The binder covered a patch of helices and loops on a transcriptional repressor from the Bacteroidota/Chlorobiota group, a surface where hydrophobic side chains lay among hydroxyl groups and charges.

Target sequence, possibly a single domain: MKMQAAKSNNGKFKAGDTAEFRSILNSHSLKVTKPRIEIMKILKSNHKPLTISEISGKLTNKKTDLVTVYRTMNLFEELGIVNQIDFKDEYKRYELIYDRHHHHHIVCRKCRKVENVETCLPEGFEKLLLKTGYSEITHSLEFFGICGSCKTA

Starting minibinder, 80 residues: SSRIDRLIRKLRKHIDGANISPETRRKSYALLIKMKRNEGDKELVAKIIGEIAKVAFKDNPLAGEKLIFKGMEDYDQEMN

The two are predicted to dock like this:
């Protein structure tokens, strides 16, 4: 069963992010390329799910074609390197599976501000899911509300 | 011809619905013409889709991303 649990990987990337990302790519039989490494660094360093436009805008080569980012996200999602996240605004967003410090998000329905929520599924929930007999289980949990600023506006 | 023609029709529909200047629209149409001329070069076709998204939808990232996802989804599936 594949759960998006915080710290299922080593909780620290002490050997350097590039070495960790190279290992992840190698474990999936992917060539290690500069664009792939840079995209993974962008996803990790921003600590929130990003759209392909946001990823592209953060790349060193600003002329990197947006389709390259799209294809990379499709590949990484298929292989379980990233998750596609839905904030209910028609954008598709992505975050690294291996960066699990902040798995959940709360979105203001008025101003669309995104904040990380540090939370875990209840301890018995994983055991219940295992009883279903399903494999490769994933989940998505995003919260929506009205932030303090919008509440008083 | 039918694969690329269908893709071009879908992309043109998105461009036609966009609130963009006549100059930007003309540049976007020129990219569709370039796509047709180069229909055998799959990598160039993909790059042109991305270029159209940046040219026509610079100020509307959502519309640009939808164009890429829809255009590439259909195009990639027809390769199989």
């Amino acid at each position: 069963m594949k759960m998006q649990a915080a710290k299922s990987n080593n909780g620290k990337f002490k050997a350097g992010d590039t070495a960790e990302f190279r290992s992840i790519l190698n474990s999936h039989s992917l060539k290690v390329t500069k664009p792939r490494i840079e995209i993974m660094k962008i996803l990790k360093s921003n600590h929130k799910p990003l759209t392909i436009s946001e990823i592209s805008g953060k790349l060193t080569n600003k002329k990197t074609d947006l389709v390259t980012v799209y294809r990379t996200m499709n590949l990484f999602e298929e292989l379980g390197i990233v998750n596609q996240i839905d904030f209910k605004d028609e954008y598709k967003r992505y975050e690294l599976i291996y960066d699990r410090h902040h798995h959940h998000h709360i979105v203001c329905r008025k101003c669309r501000k995104v904040e990380n929520v540090e939370t875990c599924l209840p301890e018995g929930f994983e055991k219940l899911l295992l009883k279903t007999g399903y494999s490769e289980i994933t989940h998505s949990l995003e919260f929506f509300g009205i932030c303090g600023s919008c509440k008083t506006a | 011809s039918s694969r690329i023609d269908r893709l071009i029709r879908k992309l043109r529909k998105h461009i036609d619905g966009a609130n963009i200047s006549p100059e930007t629209r003309r540049k976007s149409y020129a990219l569709l013409i370039k796509m047709k001329r180069n229909e055998g070069d799959k990598e160039l076709v993909a790059k042109i889709i991305g270029e159209i998204a940046k040219v026509a939808f610079k100020d509307n990232p959502l519309a640009g991303e939808k164009l890429i996802f829809k255009g590439m989804e259909d195009y990639d599936q027809e390769m199989n």

All structures and binding outcomes described here came from computational prediction rather than measurement.

The target offered Ile52, Leu66, Val67, Tyr70, Tyr91 and Tyr94 for packing, Thr51 and Ser53 for hydrogen bonding, and charged residues including Arg71, Glu90 and Lys92. The binder met this surface mainly with its fourth helix. Each design was built on the best one so far, called the baseline, and compared with it.

## Design 1

Introduced into the binder, Lys47 to Pro and Glu65 to Gln gave a far lower predicted affinity. Lys47 had only grazed target Asp65, but Glu65 had hydrogen bonded to target Thr51 and Ser53, including the Ser53 backbone. The variant could not be placed reliably. Glutamine may have been a poorer hydrogen bond acceptor, or proline may have disrupted helix 3.

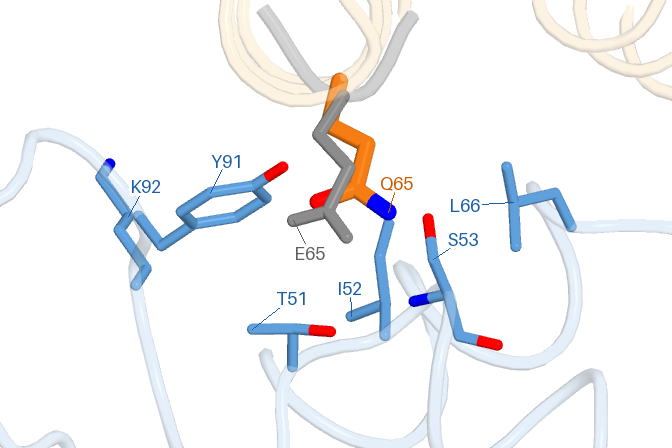
Glu65 to Gln laid onto the baseline pose, with the old side chain gray, the new one orange and target residues, including Thr51 and Ser53, blue. Each close-up shows one of several predicted models, with close polar atoms joined by dashes; the text goes by what most predictions agree on, which may be fewer bonds.

## Design 2

When Lys54 to Asn and Leu62 to Ile went into the binder, predicted affinity fell. Position 54 made only glancing contact before and after. Leu62 had rested against target Glu90 and Tyr91 and made a backbone hydrogen bond to Tyr91, whereas isoleucine kept only the Tyr91 packing. The binder shifted, separating its Glu65 from target Thr51 and its Asp76 from target Arg71. Isoleucine, which branches nearer the backbone, perhaps fitted less well.

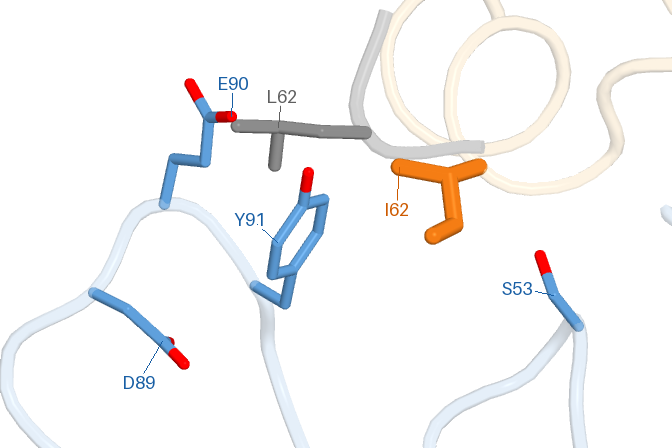
Leu62 to Ile beside target Glu90 and Tyr91.

## Design 3

With Ala46 to Leu, Leu62 to Phe, Lys66 to Arg and Met72 to Lys in place, modelled binding fell sharply. No dependable arrangement emerged. In the baseline, binder Lys66 had formed a salt bridge with target Glu90, and Met72 had lain against target Val67 and Tyr70. A charge on that nonpolar surface was a plausible liability, as was extra bulk at binder positions 46 and 62.

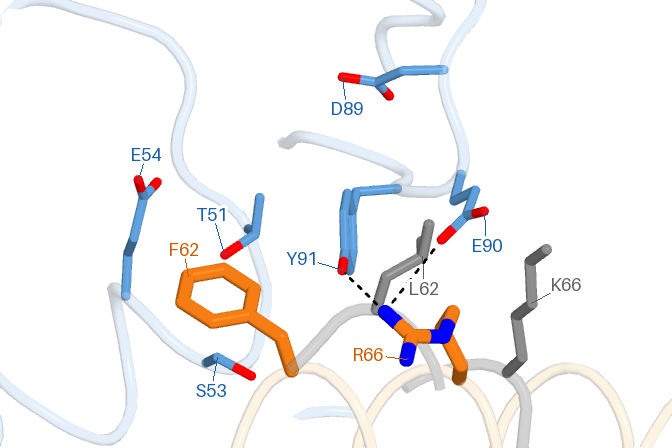
Leu62 to Phe and Lys66 to Arg, with target Asp89, Glu90 and Tyr91.

## Design 4

Consider Ile49 to Arg, Leu62 to Asp, Glu65 to Asp and Lys66 to Phe, which greatly worsened predicted binding. The binder's placement became uncertain. Asp62 would have faced the like charge of target Glu90, Phe66 could not keep the salt bridge, and Asp65 may have been too short to reach target Thr51 and Ser53. Ile49 had made no lasting target contact.

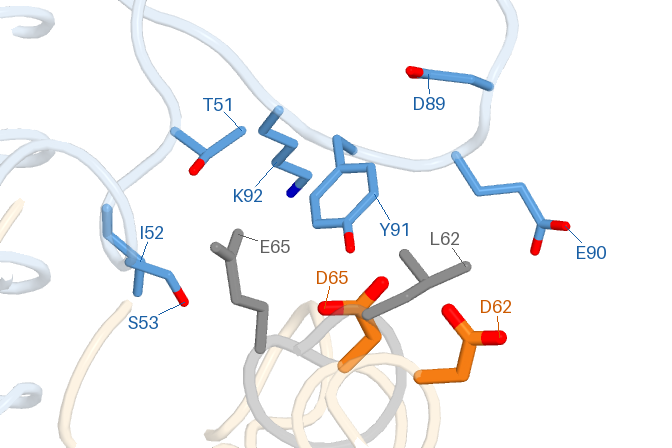
Glu65 to Asp and Leu62 to Asp laid onto the baseline pose, with target Thr51, Ser53, Glu90 and Tyr91.

## Design 5

The variant carrying Lys47 to Glu, Ala53 to Gly, Phe69 to Tyr and Glu73 to Pro had a looser predicted grip than the baseline. Phe69 had nestled against target Ile52, Tyr70 and Lys92, while the other three had made marginal contact. No convincing complex was found, possibly because glycine and proline both tend to destabilize helices. The tyrosine could not be judged separately.

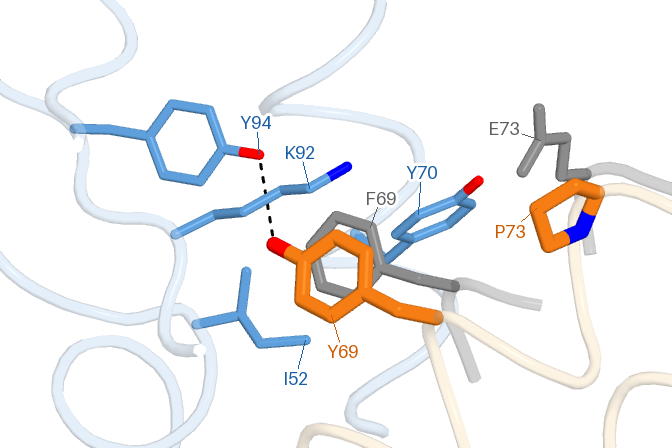
Phe69 to Tyr and Glu73 to Pro, with target Ile52, Tyr70, Lys92 and Tyr94.

## Design 6

Introduced together, Ser28 to Leu and Lys47 to Glu improved predicted affinity. Position 28, in helix 2, made no steady target contact, and position 47 skimmed target Asp65 as before. Elsewhere, binder Phe57 gained packing against target Ser53, and Phe69 against target Tyr94, while Glu65 lost some packing and Asp76 lost its salt bridge to target Arg71. The substituted residues' own contacts did not explain the gain. This design became the baseline.

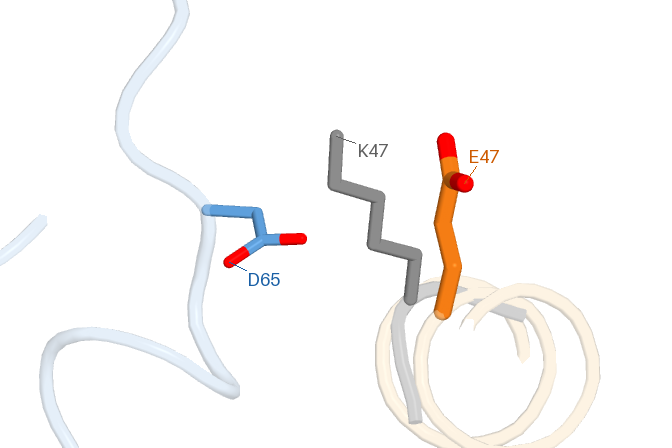
Lys47 to Glu near target Asp65.

## Design 7

When Glu65 to Trp and Phe69 to Arg were put in, computed affinity dropped steeply. The binder had no reliable position on the target. Tryptophan could not reproduce the carboxylate's hydrogen bonds to target Thr51 and Ser53, and arginine would have brought a positive charge beside target Lys92. Either could have been responsible.

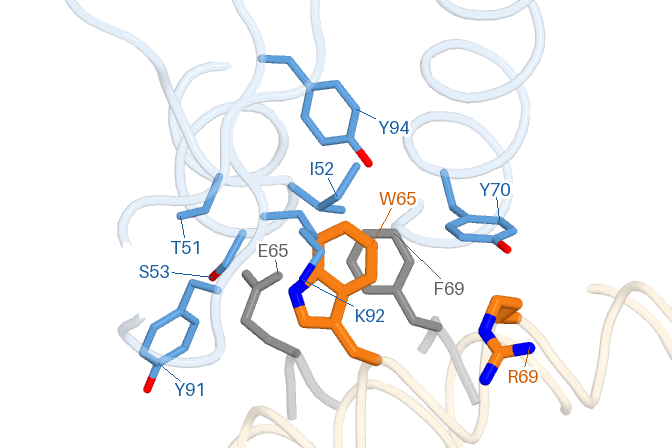
Glu65 to Trp and Phe69 to Arg, with target Thr51, Ser53, Tyr70 and Lys92.

## Design 8

With Gly50 to Leu and Glu73 to Asp in place, predicted binding fell a long way. Gly50, in helix 3, had lightly touched target Leu66 and Val67. Leucine pressed on Val67 and the binder moved, while position 73 stayed peripheral. New salt bridges formed, but binder Glu43 lost its bridge to target Arg71, and Leu62 and Glu65 lost hydrogen bonds to target Tyr91 and Thr51, respectively. The added bulk probably levered the binder out of position.

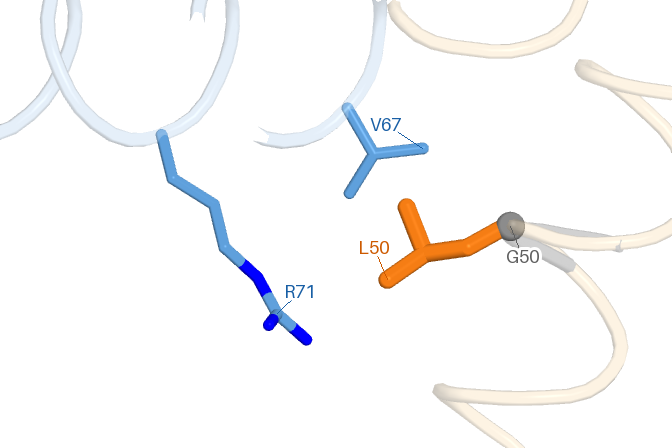
Gly50 to Leu near target Val67 and Arg71, with the old binder laid onto the new pose.

## Design 9

Take Ile33 to Lys and Phe69 to Glu, which worsened modelled binding. Position 33 stayed off the interface. Glu69 formed a salt bridge with target Lys92 but gave up the ring's packing against target Ile52, Tyr70 and Tyr94, and binder Glu43 lost its bridge to target Arg71. The new charge pair apparently did not repay those losses.

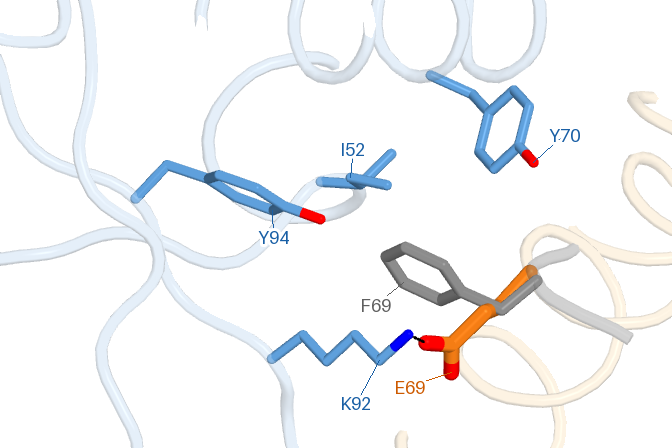
Phe69 to Glu, with target Ile52, Tyr70, Lys92 and Tyr94.

## Design 10

The variant with Phe69 to His and Tyr75 to Phe had a tighter predicted grip than before. His69 let go of target Ile52 but stayed against Tyr70, Lys92 and Tyr94, and binder Glu65 gained packing against target Thr51. Either ring at position 75 only brushed target Arg71. A polar ring may have suited the tyrosines and lysine around position 69, although its effect was not isolated. Both substitutions entered the baseline.

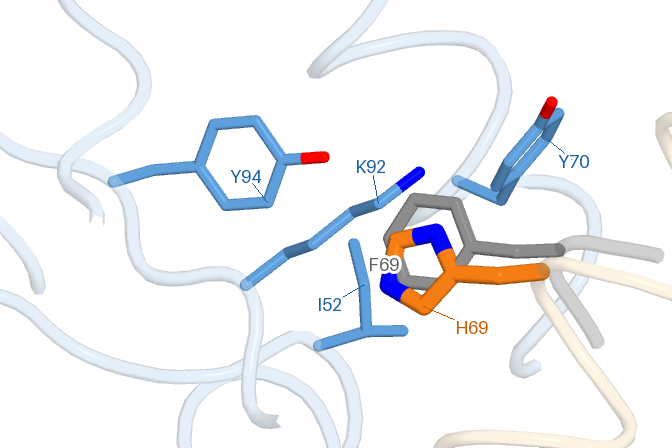
Phe69 to His, with target Ile52, Tyr70, Lys92 and Tyr94.

## Design 11

Introduced into the binder, Gly17 to Ser and Gly40 to Lys left predicted affinity about the same. These positions, in helix 1 and a loop, had no persistent target contact before or after, which probably explained the tolerance. The baseline was retained.

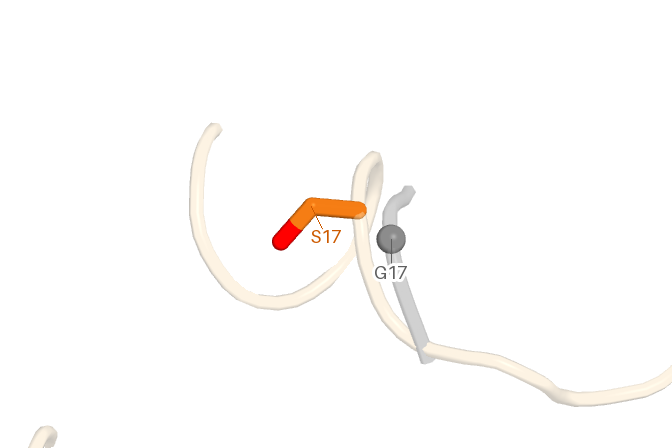
Gly17 to Ser, with no target residue close enough to draw.

## Design 12

When Arg25 to Lys and Glu47 to Lys went in, expected affinity roughly held. Position 25 did not engage the target, and the restored Lys47 only grazed target Asp65 and Val67. This suggested that the charge at 47 mattered little, and that Leu28 may have contributed to the gain in design 6. Neither substitution was kept.

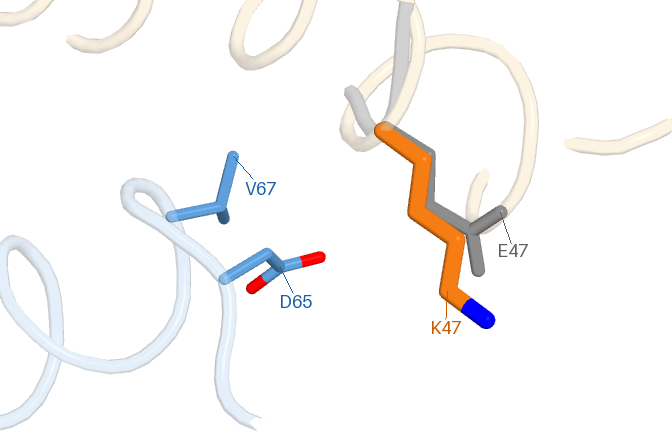
Glu47 to Lys near target Asp65 and Val67.

## Design 13

With Arg37 to Lys, Phe57 to Leu, Pro61 to Val and Ile68 to Leu in place, predicted binding rose. Leu57 kept contact with target Ser53 and added Leu66, and Val61 settled against target Tyr91, which proline had scarcely reached. Ile68 had met target Leu66 and Val67, whereas leucine met Ile52, Leu66 and Tyr70. Position 37 remained uninvolved, and binder Glu65 lost its packing against target Thr51. A better collective hydrophobic fit was the likely explanation, and all four substitutions joined the baseline.

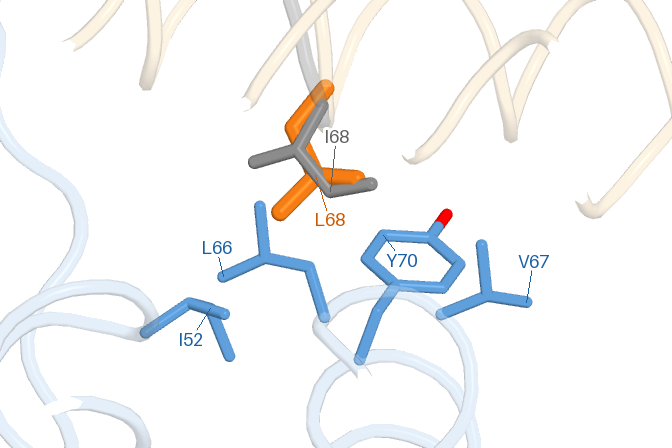
Ile68 to Leu among target Ile52, Leu66, Val67 and Tyr70.

## Design 14

Consider Val61 to Glu and Phe75 to Tyr, which left computed binding largely alone. Glu61 still leaned on target Tyr91, despite lying near the like charge of target Glu54, and position 75 stayed in faint contact with target Arg71. Tolerance of the restored tyrosine hinted that His69 had mattered more in design 10. The baseline stood.

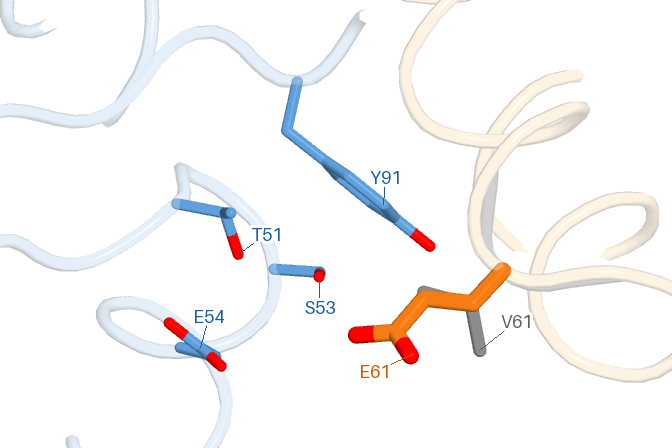
Val61 to Glu near target Glu54 and Tyr91.

## Design 15

The variant bearing Lys54 to Arg and Glu65 to Lys had a far looser predicted grip. No trustworthy placement was obtained. Lys54 had hardly touched target Leu66, so suspicion fell on position 65, where lysine could not accept the hydrogen bonds that glutamate had made with target Thr51 and Ser53.

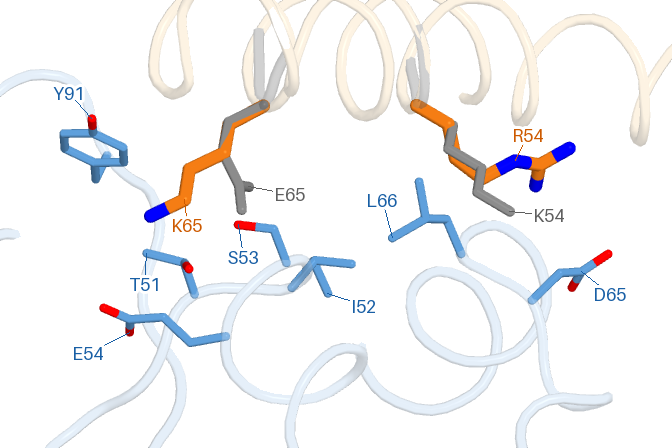
Glu65 to Lys and Lys54 to Arg laid onto the baseline pose, with target Thr51, Ser53 and Leu66.

## Design 16

Introduced together, Ile33 to Lys and Val61 to Met roughly conserved predicted affinity. Methionine took over valine's contact with target Tyr91, and Lys33 made no steady contact. Its tolerance here pointed to Glu69 as the likelier problem in design 9. The baseline did not change.

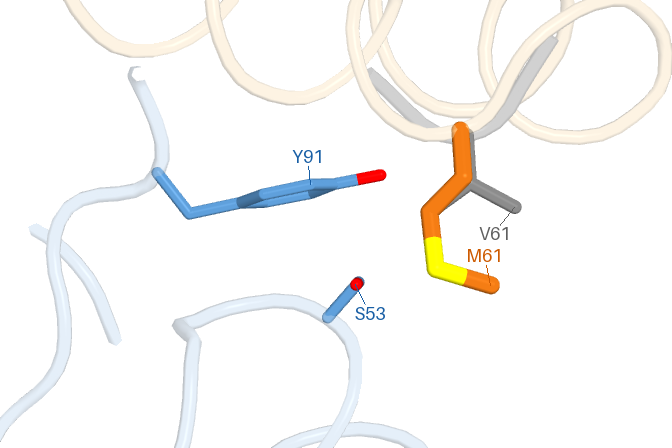
Val61 to Met near target Ser53 and Tyr91.

## What the predictions favored

Design 13 was the best overall, with far better predicted binding than the start. It carried Ser28 to Leu, Arg37 to Lys, Lys47 to Glu, Phe57 to Leu, Pro61 to Val, Ile68 to Leu, Phe69 to His and Tyr75 to Phe.

Final sequence: SSRIDRLIRKLRKHIDGANISPETRRKLYALLIKMKKNEGDKELVAEIIGEIAKVALKDNVLAGEKLLHKGMEDFDQEMN

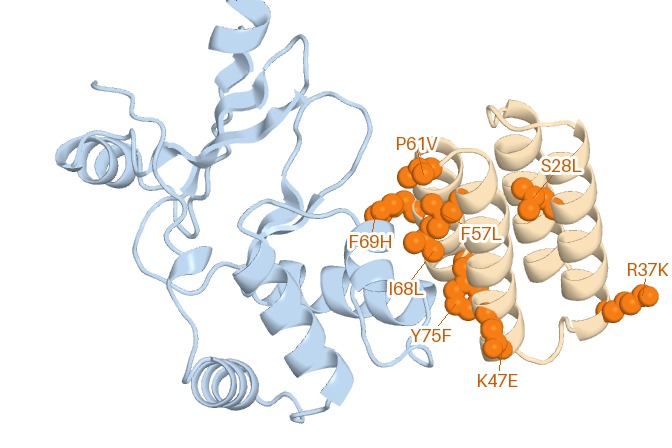
The final complex, with the target pale blue, the binder pale orange and side chains that differ from the start as orange spheres.

The predictions favored an interface carried by helix 4, with binder Glu65 hydrogen bonded to target Thr51 and Ser53. Every design that replaced this glutamate fared far worse, although each also carried other substitutions. Around it, they favored aliphatic side chains: Leu62 against target Glu90 and Tyr91, Leu57 and Leu68 around target Leu66, and Met72 over target Val67 and Tyr70. Binder position 69 seemed to need a ring against target Tyr70, Lys92 and Tyr94, with histidine in the best design, while position 61 accepted valine, glutamate or methionine. Salt bridges from binder Glu43, Lys66 and Glu73 to target Arg71, Glu90 and Lys92, respectively, completed the interface.

The features to avoid, as inferred from these combined substitutions, were prolines in place of binder residues 47 or 73, bulk at Gly50, and charged side chains at packing positions 62, 69 and 72. New salt bridges did not rescue predicted binding when established packing or hydrogen bonds were lost.